Q: What are the target and the starting design?

A: The target is the nucleoid-associated protein EspR: MSTTFAARLNRLFDTVYPPGRGPHTSAEVIAALKAEGITMSAPYLSQLRSGNRTNPSGATMAALANFFRIKAAYFTDDEYYEKLDKELQWLCTMRDDGVRRIAQRAHGLPSAAQQKVLDRIDELRRAEGIDA

The starting design is a 94-residue minibinder: SREQAEAIESLVKALIMVYEALAPEKNEEVEKAYKELEDLVAKKVAEGKSPEEIVEAIKKEKEKQEEKMRGSIGFLRITIFFYNLFLLIKDYLQ

Predicted structure:
């Protein structure tokens, strides 16, 4: 069963925002669109996000997609949606300092030692079923 | 210094290694971007560029790659990669 437009839109709000800050607000989106000459009312965006409006125009979808720097196909093409959603899940994980700290600790290791780190990562991913 | 320039290259390689190991899927555009960045940094180090010059070259490369990849599946991965790379370099140079 396909996800709703509201669910896809809220997923973008929840996951796509600049590093070092929190999620965008609806007000930020409206202001940014207005700066580009596109009018979107706060009640309308609220209705889209709540699911009370379920059939936005192509122009509305394009405007929202452009704000989040993704293709409008995210809203309309289930295969594209699935591919991008994997990146969004990964993005949530990568906001943690942990990945950067792994790289910090690995730099300077001999090539053979770095390969052992990669091997261990592969083992853990297989054990968790992530790479299936 | 020469040591700092080589450390920047090492940090680039290490972050690429971790990002590729943790990627949700292989992405040829992202892998190409990593290779281009790695080659750029290696060239600047071999030319004897200062750490500051190498950081500036990386900033220009970030802008180029983000514009090239705007709207693609890998765009978010590239954006976060460069953000964390600059934090790594900043922490090292302190």
């Amino acid at each position: 069963m396909s996800t709703t437009f509201a669910a896809r839109l809220n997923r973008l709000f929840d996951t796509v925002y600049p590093p070092g800050r929190g999620p965008h607000t609806s007000a930020e989106v409206i202001a940014a669109l207005k700066a580009e000459g596109i009018t979107m009312s706060a009640p309308y965006l609220s209705q889209l996000r709540s699911g009370n409006r379920t059939n936005p125009s192509g122009a509305t979808m394009a405007a929202l997609a452009n704000f989040f720097r993704i293709k409008a196909a995210y809203f309309t093409d289930d295969e594209y949606y699935e591919k991008l959603d994997k990146e969004l899940q990964w993005l949530c994980t990568m906001r943690d300092d942990g990945v950067r700290r792994i790289a910090q600790r690995a730099h300077g290791l001999p090539s053979a030692a770095q390969q052992k780190v990669l091997d261990r990562i592969d083992e853990l991913r297989r054990a968790e079923g992530i790479d299936a | 210094s020469r040591e700092q320039a080589e450390a920047i290259e090492s940090l680039v390689k290490a972050l690429i290694m971790v990002y590729e190991a943790l990627a949700p899927e292989k992405n040829e555009e992202v892998e190409k971007a990593y290779k281009e960045l790695e080659d750029l940094v290696a060239k600047k180090v071999a030319e004897g560029k200062s750490p500051e010059e190498i950081v500036e070259a990386i900033k220009k490369e970030k802008e180029k790659q983000e514009e090239k990849m705007r709207g693609s599946i890998g765009f978010l991965r590239i954006t976060i990669f460069f953000y964390n790379l600059f934090l790594l370099i900043k922490d090292y140079l302190q």

Q: Where do they meet?

A: The binder's first helix lies along target W90, M94, V99, A103, H107 and L118. Its fourth helix and the preceding loop reach target P19, R69, Y80, E87, L91 and R100. All structures and binding effects here are computed, with nothing measured experimentally.

Q: Do binder substitutions L15F and A23Q leave the target bound more firmly?

A: No, less firmly, the model predicts. In the first helix, F15 keeps target A103 and reaches R100, while loop residue Q23 gains a backbone hydrogen bond with target R125. But binder A14 loses A103, and binder P24 loses K86. The ring may crowd its neighbours, though neither substitution is tested alone.

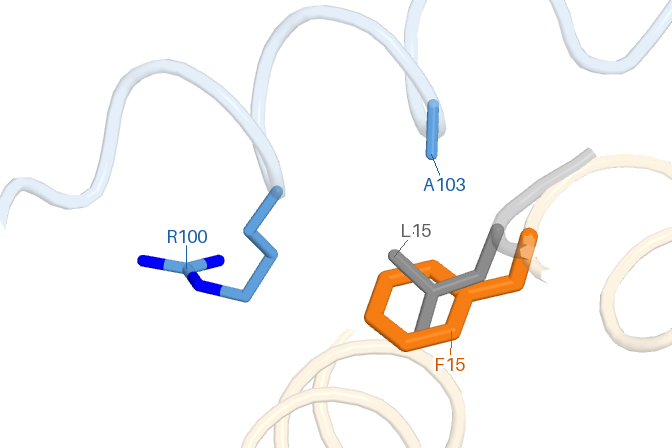
L15F is shown near target R100 and A103, with the old side chain gray, the new one orange and target residues blue. Dashes in these pictures mark polar contacts in a single prediction; some don't hold up in repeat predictions, and the text doesn't count them.

Q: With P24K and I73D, does the binder hold on as well as before?

A: No, it is predicted to hold on less well. Both sit in loops. K24 keeps target W90 but loses K86 and E87. D73 trades packing against target Y80, K83, L84 and E87 for a hydrogen bond to Y80 and a salt bridge with K83, which may be poor compensation.

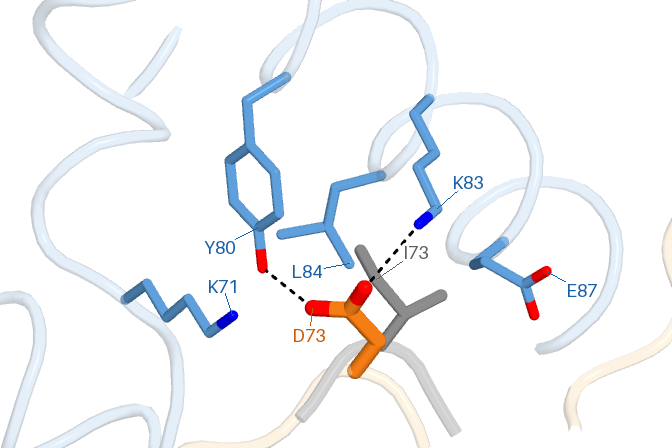
I73D is shown with target K71, Y80, K83, L84 and E87.

Q: Are L15F and P24G harmful or helpful to the complex?

A: Harmful, by prediction. F15 again reaches target R100, and binder A14 again loses A103. G24 only grazes target W90 and R125, giving up proline's packing and probably its rigidity. Either could be responsible.

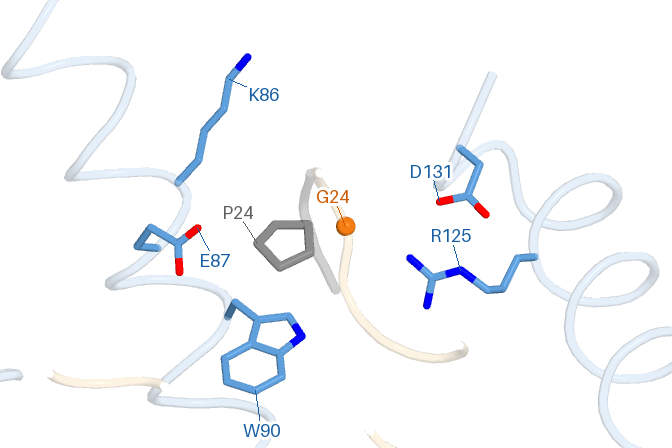
P24G is shown with target K86, E87, W90, R125 and D131.

Q: Does L11Y give firmer binding than the best design so far, still the starting one?

A: No, predicted binding is about as firm. The tyrosine keeps leucine's contact with target H107 and adds Q104, so there seems to be room for a ring but little reward.

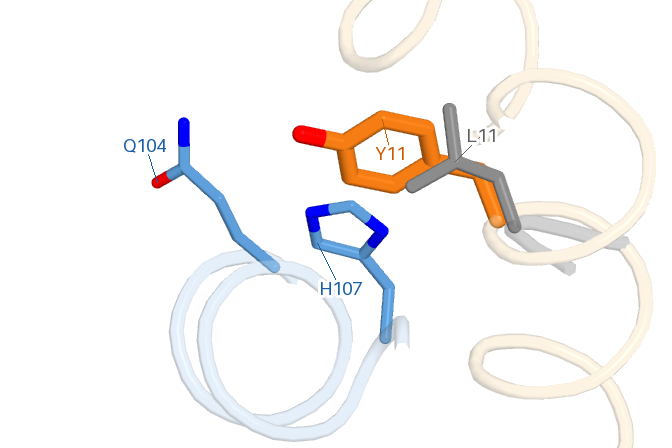
L11Y is shown beside target Q104 and H107.

Q: Does the E25D variant still hold onto the target?

A: Yes, about as well in the model. The shorter acid preserves this loop's salt bridge with target K86 and also packs against it. Neither this round's substitution nor the previous one is kept.

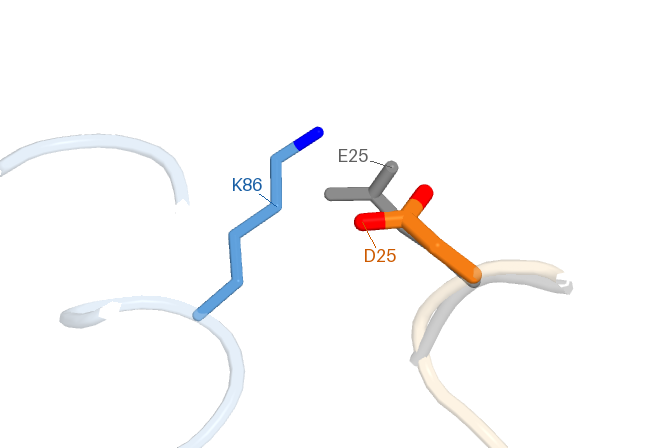
E25D is shown beside target K86.

Q: Do F75I and I80M help or harm?

A: They are predicted to help, and both carry forward. In the fourth helix, I75 still touches target R69, and M80 still touches P19 and L91. Nearby, binder R70 gains hydrogen bonds to target N66, and binder G71 a backbone bond with R69. Similar bonds appear with E25D without benefit, so the contacts don't fully explain the gain.

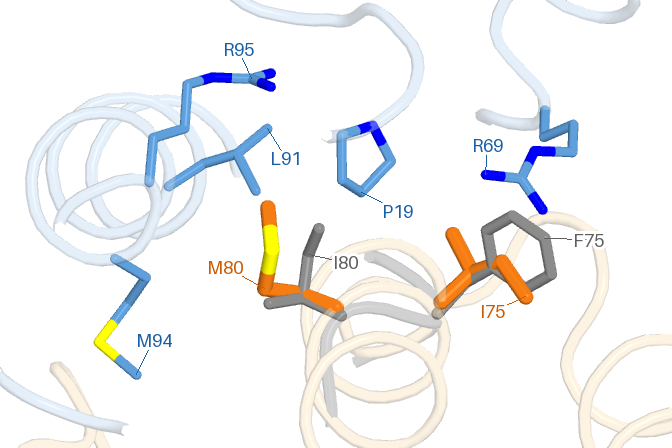
I80M and F75I are shown with target P19, R69, L91, M94 and R95.

Q: Do A14E and L22R tighten the grip of the best design so far?

A: No, the computed grip is about the same, and neither is kept. E14 leaves target A103 for A106 and hydrogen-bonds to Q114. R22 keeps the backbone bond with target W90 and packs on M94 instead of V99. Binder S10 loses its hydrogen bonds to H107 and G108, perhaps cancelling any gain.

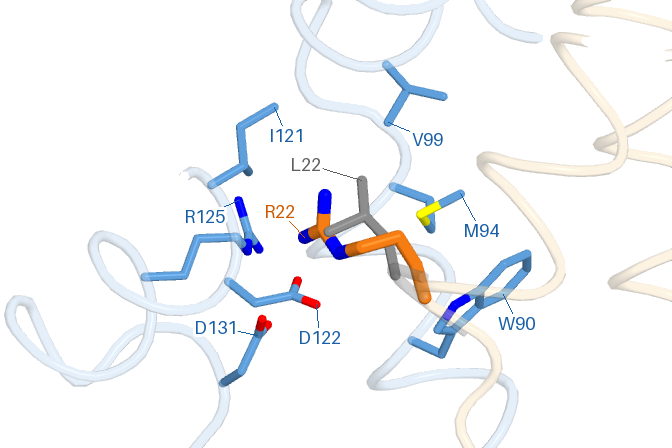
L22R is shown with target W90, M94, V99, I121, D122, R125 and D131.

Q: Does the binder hold on as well with E9K and Y19F?

A: Yes, and even better in the prediction, so both are kept. Position 9 has no steady target contact either way. F19 sits against target W90, M94 and V99, as tyrosine does. That nonpolar patch may prefer a ring without a hydroxyl, but the charge reversal could also contribute.

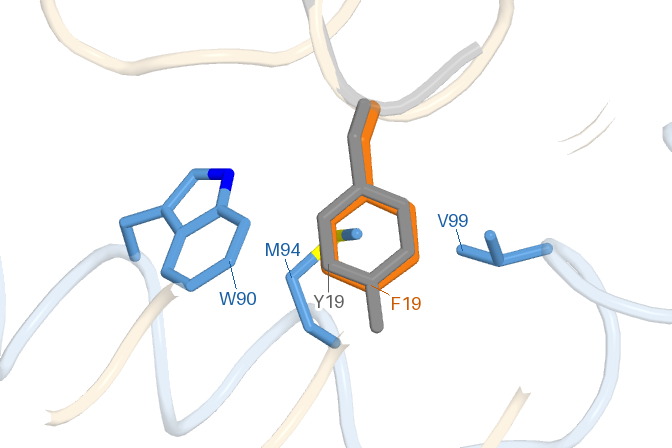
Y19F is shown against target W90, M94 and V99.

Q: Is reverting with F19Y and M80I harmful or helpful?

A: Harmful, the model says. Y19 hydrogen-bonds to the backbone of target M94 but loses W90. I80 keeps target R95 and gains M94 but loses P19 and L91. Binder L22 also loses its backbone bond with W90. This suggests that F19, M80 or both matter.

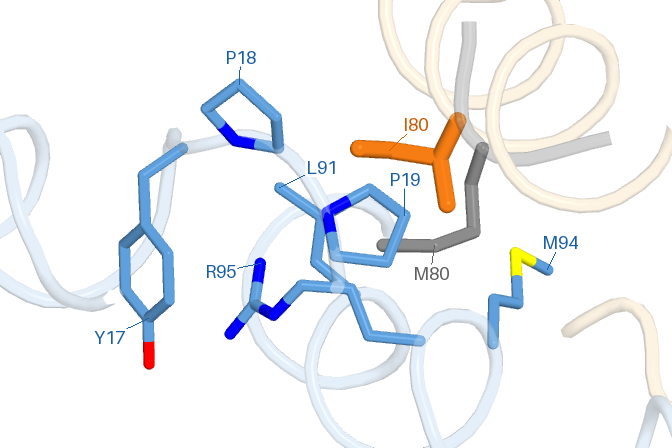
M80I is shown with target Y17, P18, P19, L91, M94 and R95.

Q: Is the target bound more firmly with A14K?

A: No, just about as firmly in the model, so alanine stays. Lysine keeps target A103 and A106 and exchanges H107 for Q114, while binder residues 21 to 23 gain backbone bonds with target R125. Position 14 appears to tolerate long, charged side chains.

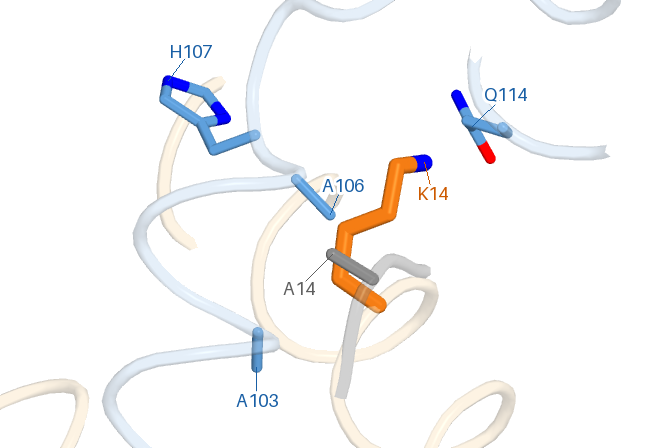
A14K is shown with target A103, A106, H107 and Q114.

Q: Does a variant with F19T and I73L hold on as well?

A: No, its predicted hold is weaker. T19 keeps only target M94, losing W90 and V99, and L73 keeps target Y80, K83 and L84 but loses E87. Threonine is probably too small to replace the ring, though leucine's different shape may share the blame.

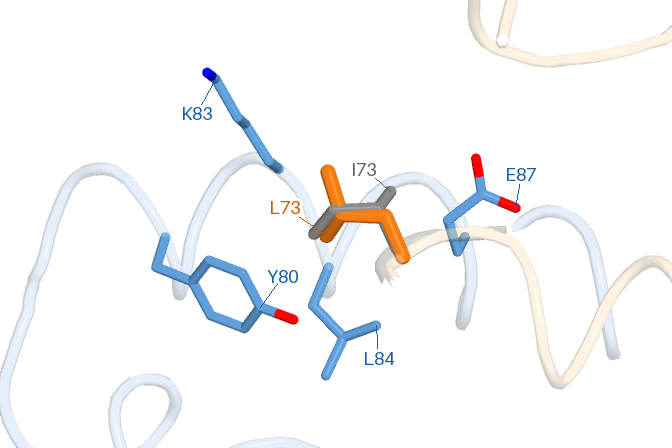
I73L is shown with target Y80, K83, L84 and E87.

Q: Does R70V help or hurt?

A: It hurts predicted binding. Valine removes a positive charge close to target R69 and still packs there, but loses arginine's hydrogen bonds to the side chain and backbone of target N66. Those bonds apparently outweigh the repulsion.

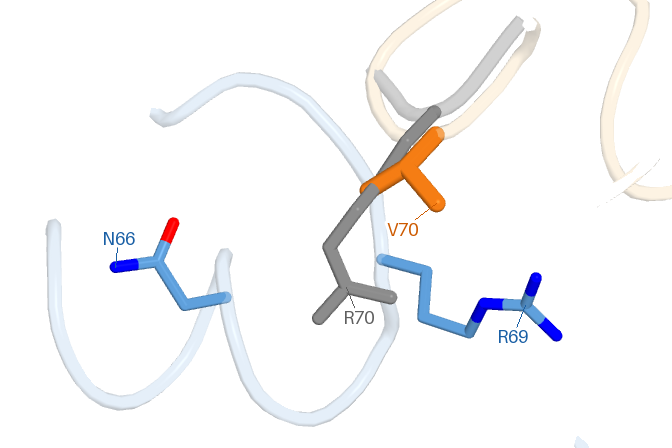
R70V is shown beside target N66 and R69.

Q: Do G71A and L88I make binding firmer?

A: No, less firm by prediction. I88 keeps leucine's contacts with target R100 and Q104. A71 touches target K71 but loses glycine's backbone bonds with R69 and Y80, and binder R70 loses its bond to the N66 backbone. The loop plausibly needs a shape that glycine adopts more easily, although the pair isn't separated.

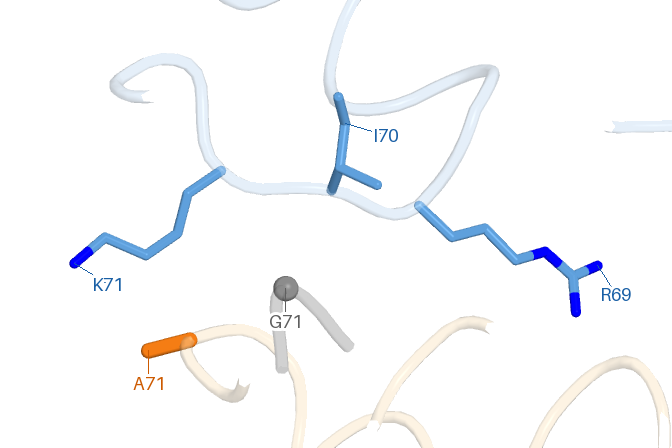
G71A is shown with target R69, I70 and K71.

Q: Does the hold survive L15E and A21V?

A: Yes, it is modelled as about equal, and neither is kept. E15 only brushes target A103, where leucine packs, and V21 touches target L118 instead of I121. Binder L22 gains target V99 as V18 and F19 lose it, so the packing seems merely redistributed.

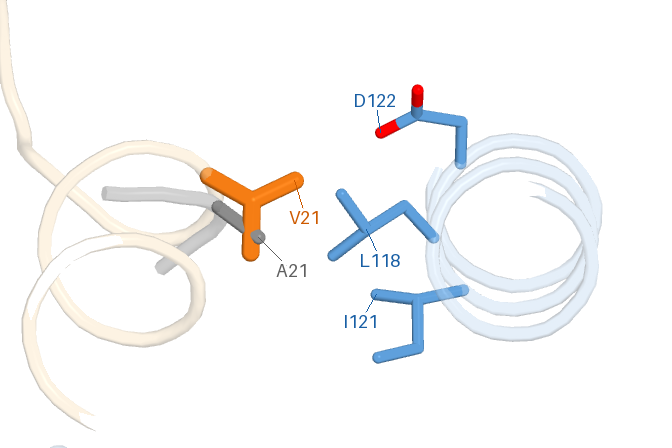
A21V is shown with target L118, I121 and D122.

Q: Are L11F and N84Y helpful or harmful?

A: Neither; they are predicted to be roughly neutral and are dropped. F11 adds target Q104 to H107. Y84 gives up asparagine's hydrogen bond to target R100, but packs against P19, V99 and R100 and bonds to the M94 backbone. Binder S10 loses its bond to H107, so gains and losses may balance.

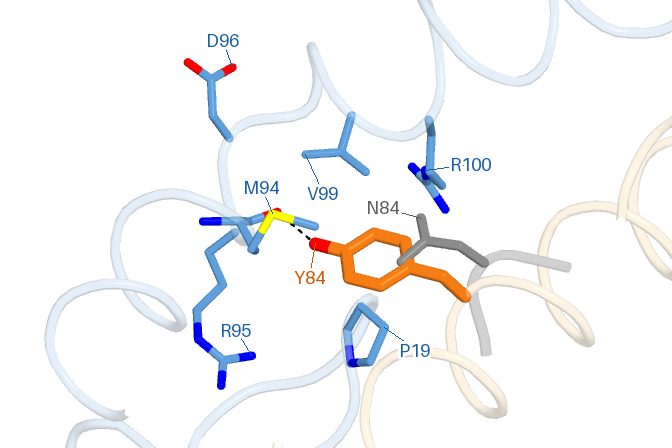
N84Y is shown with target P19, M94, R95, D96, V99 and R100.

Q: Do L11V and Y83T bind the target more firmly than the best design so far?

A: No, less firmly in the model. V11 still touches target H107, and binder Y92 gains a hydrogen bond there. In the fourth helix, T83 keeps target P19 but loses G20. The contacts offer no clear cause, though both new residues branch close to the backbone, which helices generally disfavor.

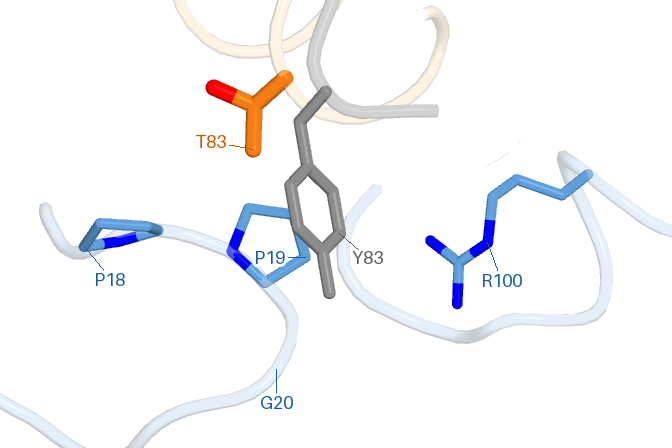
Y83T is shown with target P18, P19, G20 and R100.

Q: Does Y83D alone hold on as well as before?

A: Yes, and even better by prediction, so it is kept. Like threonine, aspartate keeps target P19 and loses G20, so that loss alone is unlikely to explain the previous round. Binder N84 gains P19, and binder E66 gains target R69. A negative charge near target R100 might help, but D83 forms no salt bridge, so the reason is uncertain.

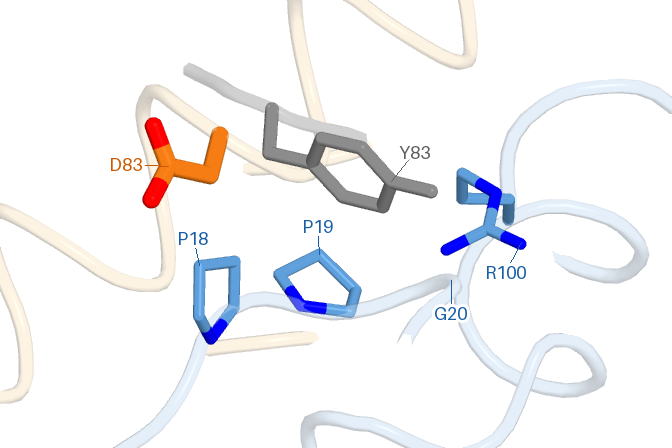
Y83D is shown with target P18, P19, G20 and R100.

Q: Which design is best overall?

A: The one carrying E9K, Y19F, F75I, I80M and Y83D. It is predicted to bind far better than the start, with a confidently modelled interface: SREQAEAIKSLVKALIMVFEALAPEKNEEVEKAYKELEDLVAKKVAEGKSPEEIVEAIKKEKEKQEEKMRGSIGILRITMFFDNLFLLIKDYLQ

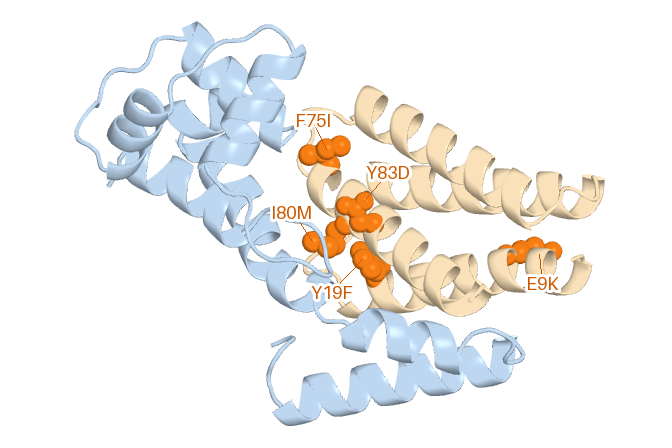
The final complex is shown with the target pale blue, the binder pale orange and side chains that differ from the start as orange spheres.

Q: What does this target want from a binder?

A: The predictions favor nonpolar packing from two helices: binder F19 against target W90, M94 and V99, and binder M80 against target P19, L91, M94 and R95. Their support comes from paired substitutions, so individual credit is uncertain. At binder 83, aspartate is favored over tyrosine on its own.

In the loop before the fourth helix, they favor R70 for hydrogen bonds to target N66, G71 for backbone bonds, and I73 for packing along target Y80 to E87. Binder 11 tolerates aromatic rings, 14 long charged residues, and 25 either acid, without clear gain.

Avoid valine at binder 70. On the weaker evidence of pairs, also avoid phenylalanine at 15, threonine at 19, valine at 11 with threonine at 83, and replacing P24, G71 or I73. An added hydrogen bond or salt bridge does not by itself improve predicted binding, particularly when packing is lost.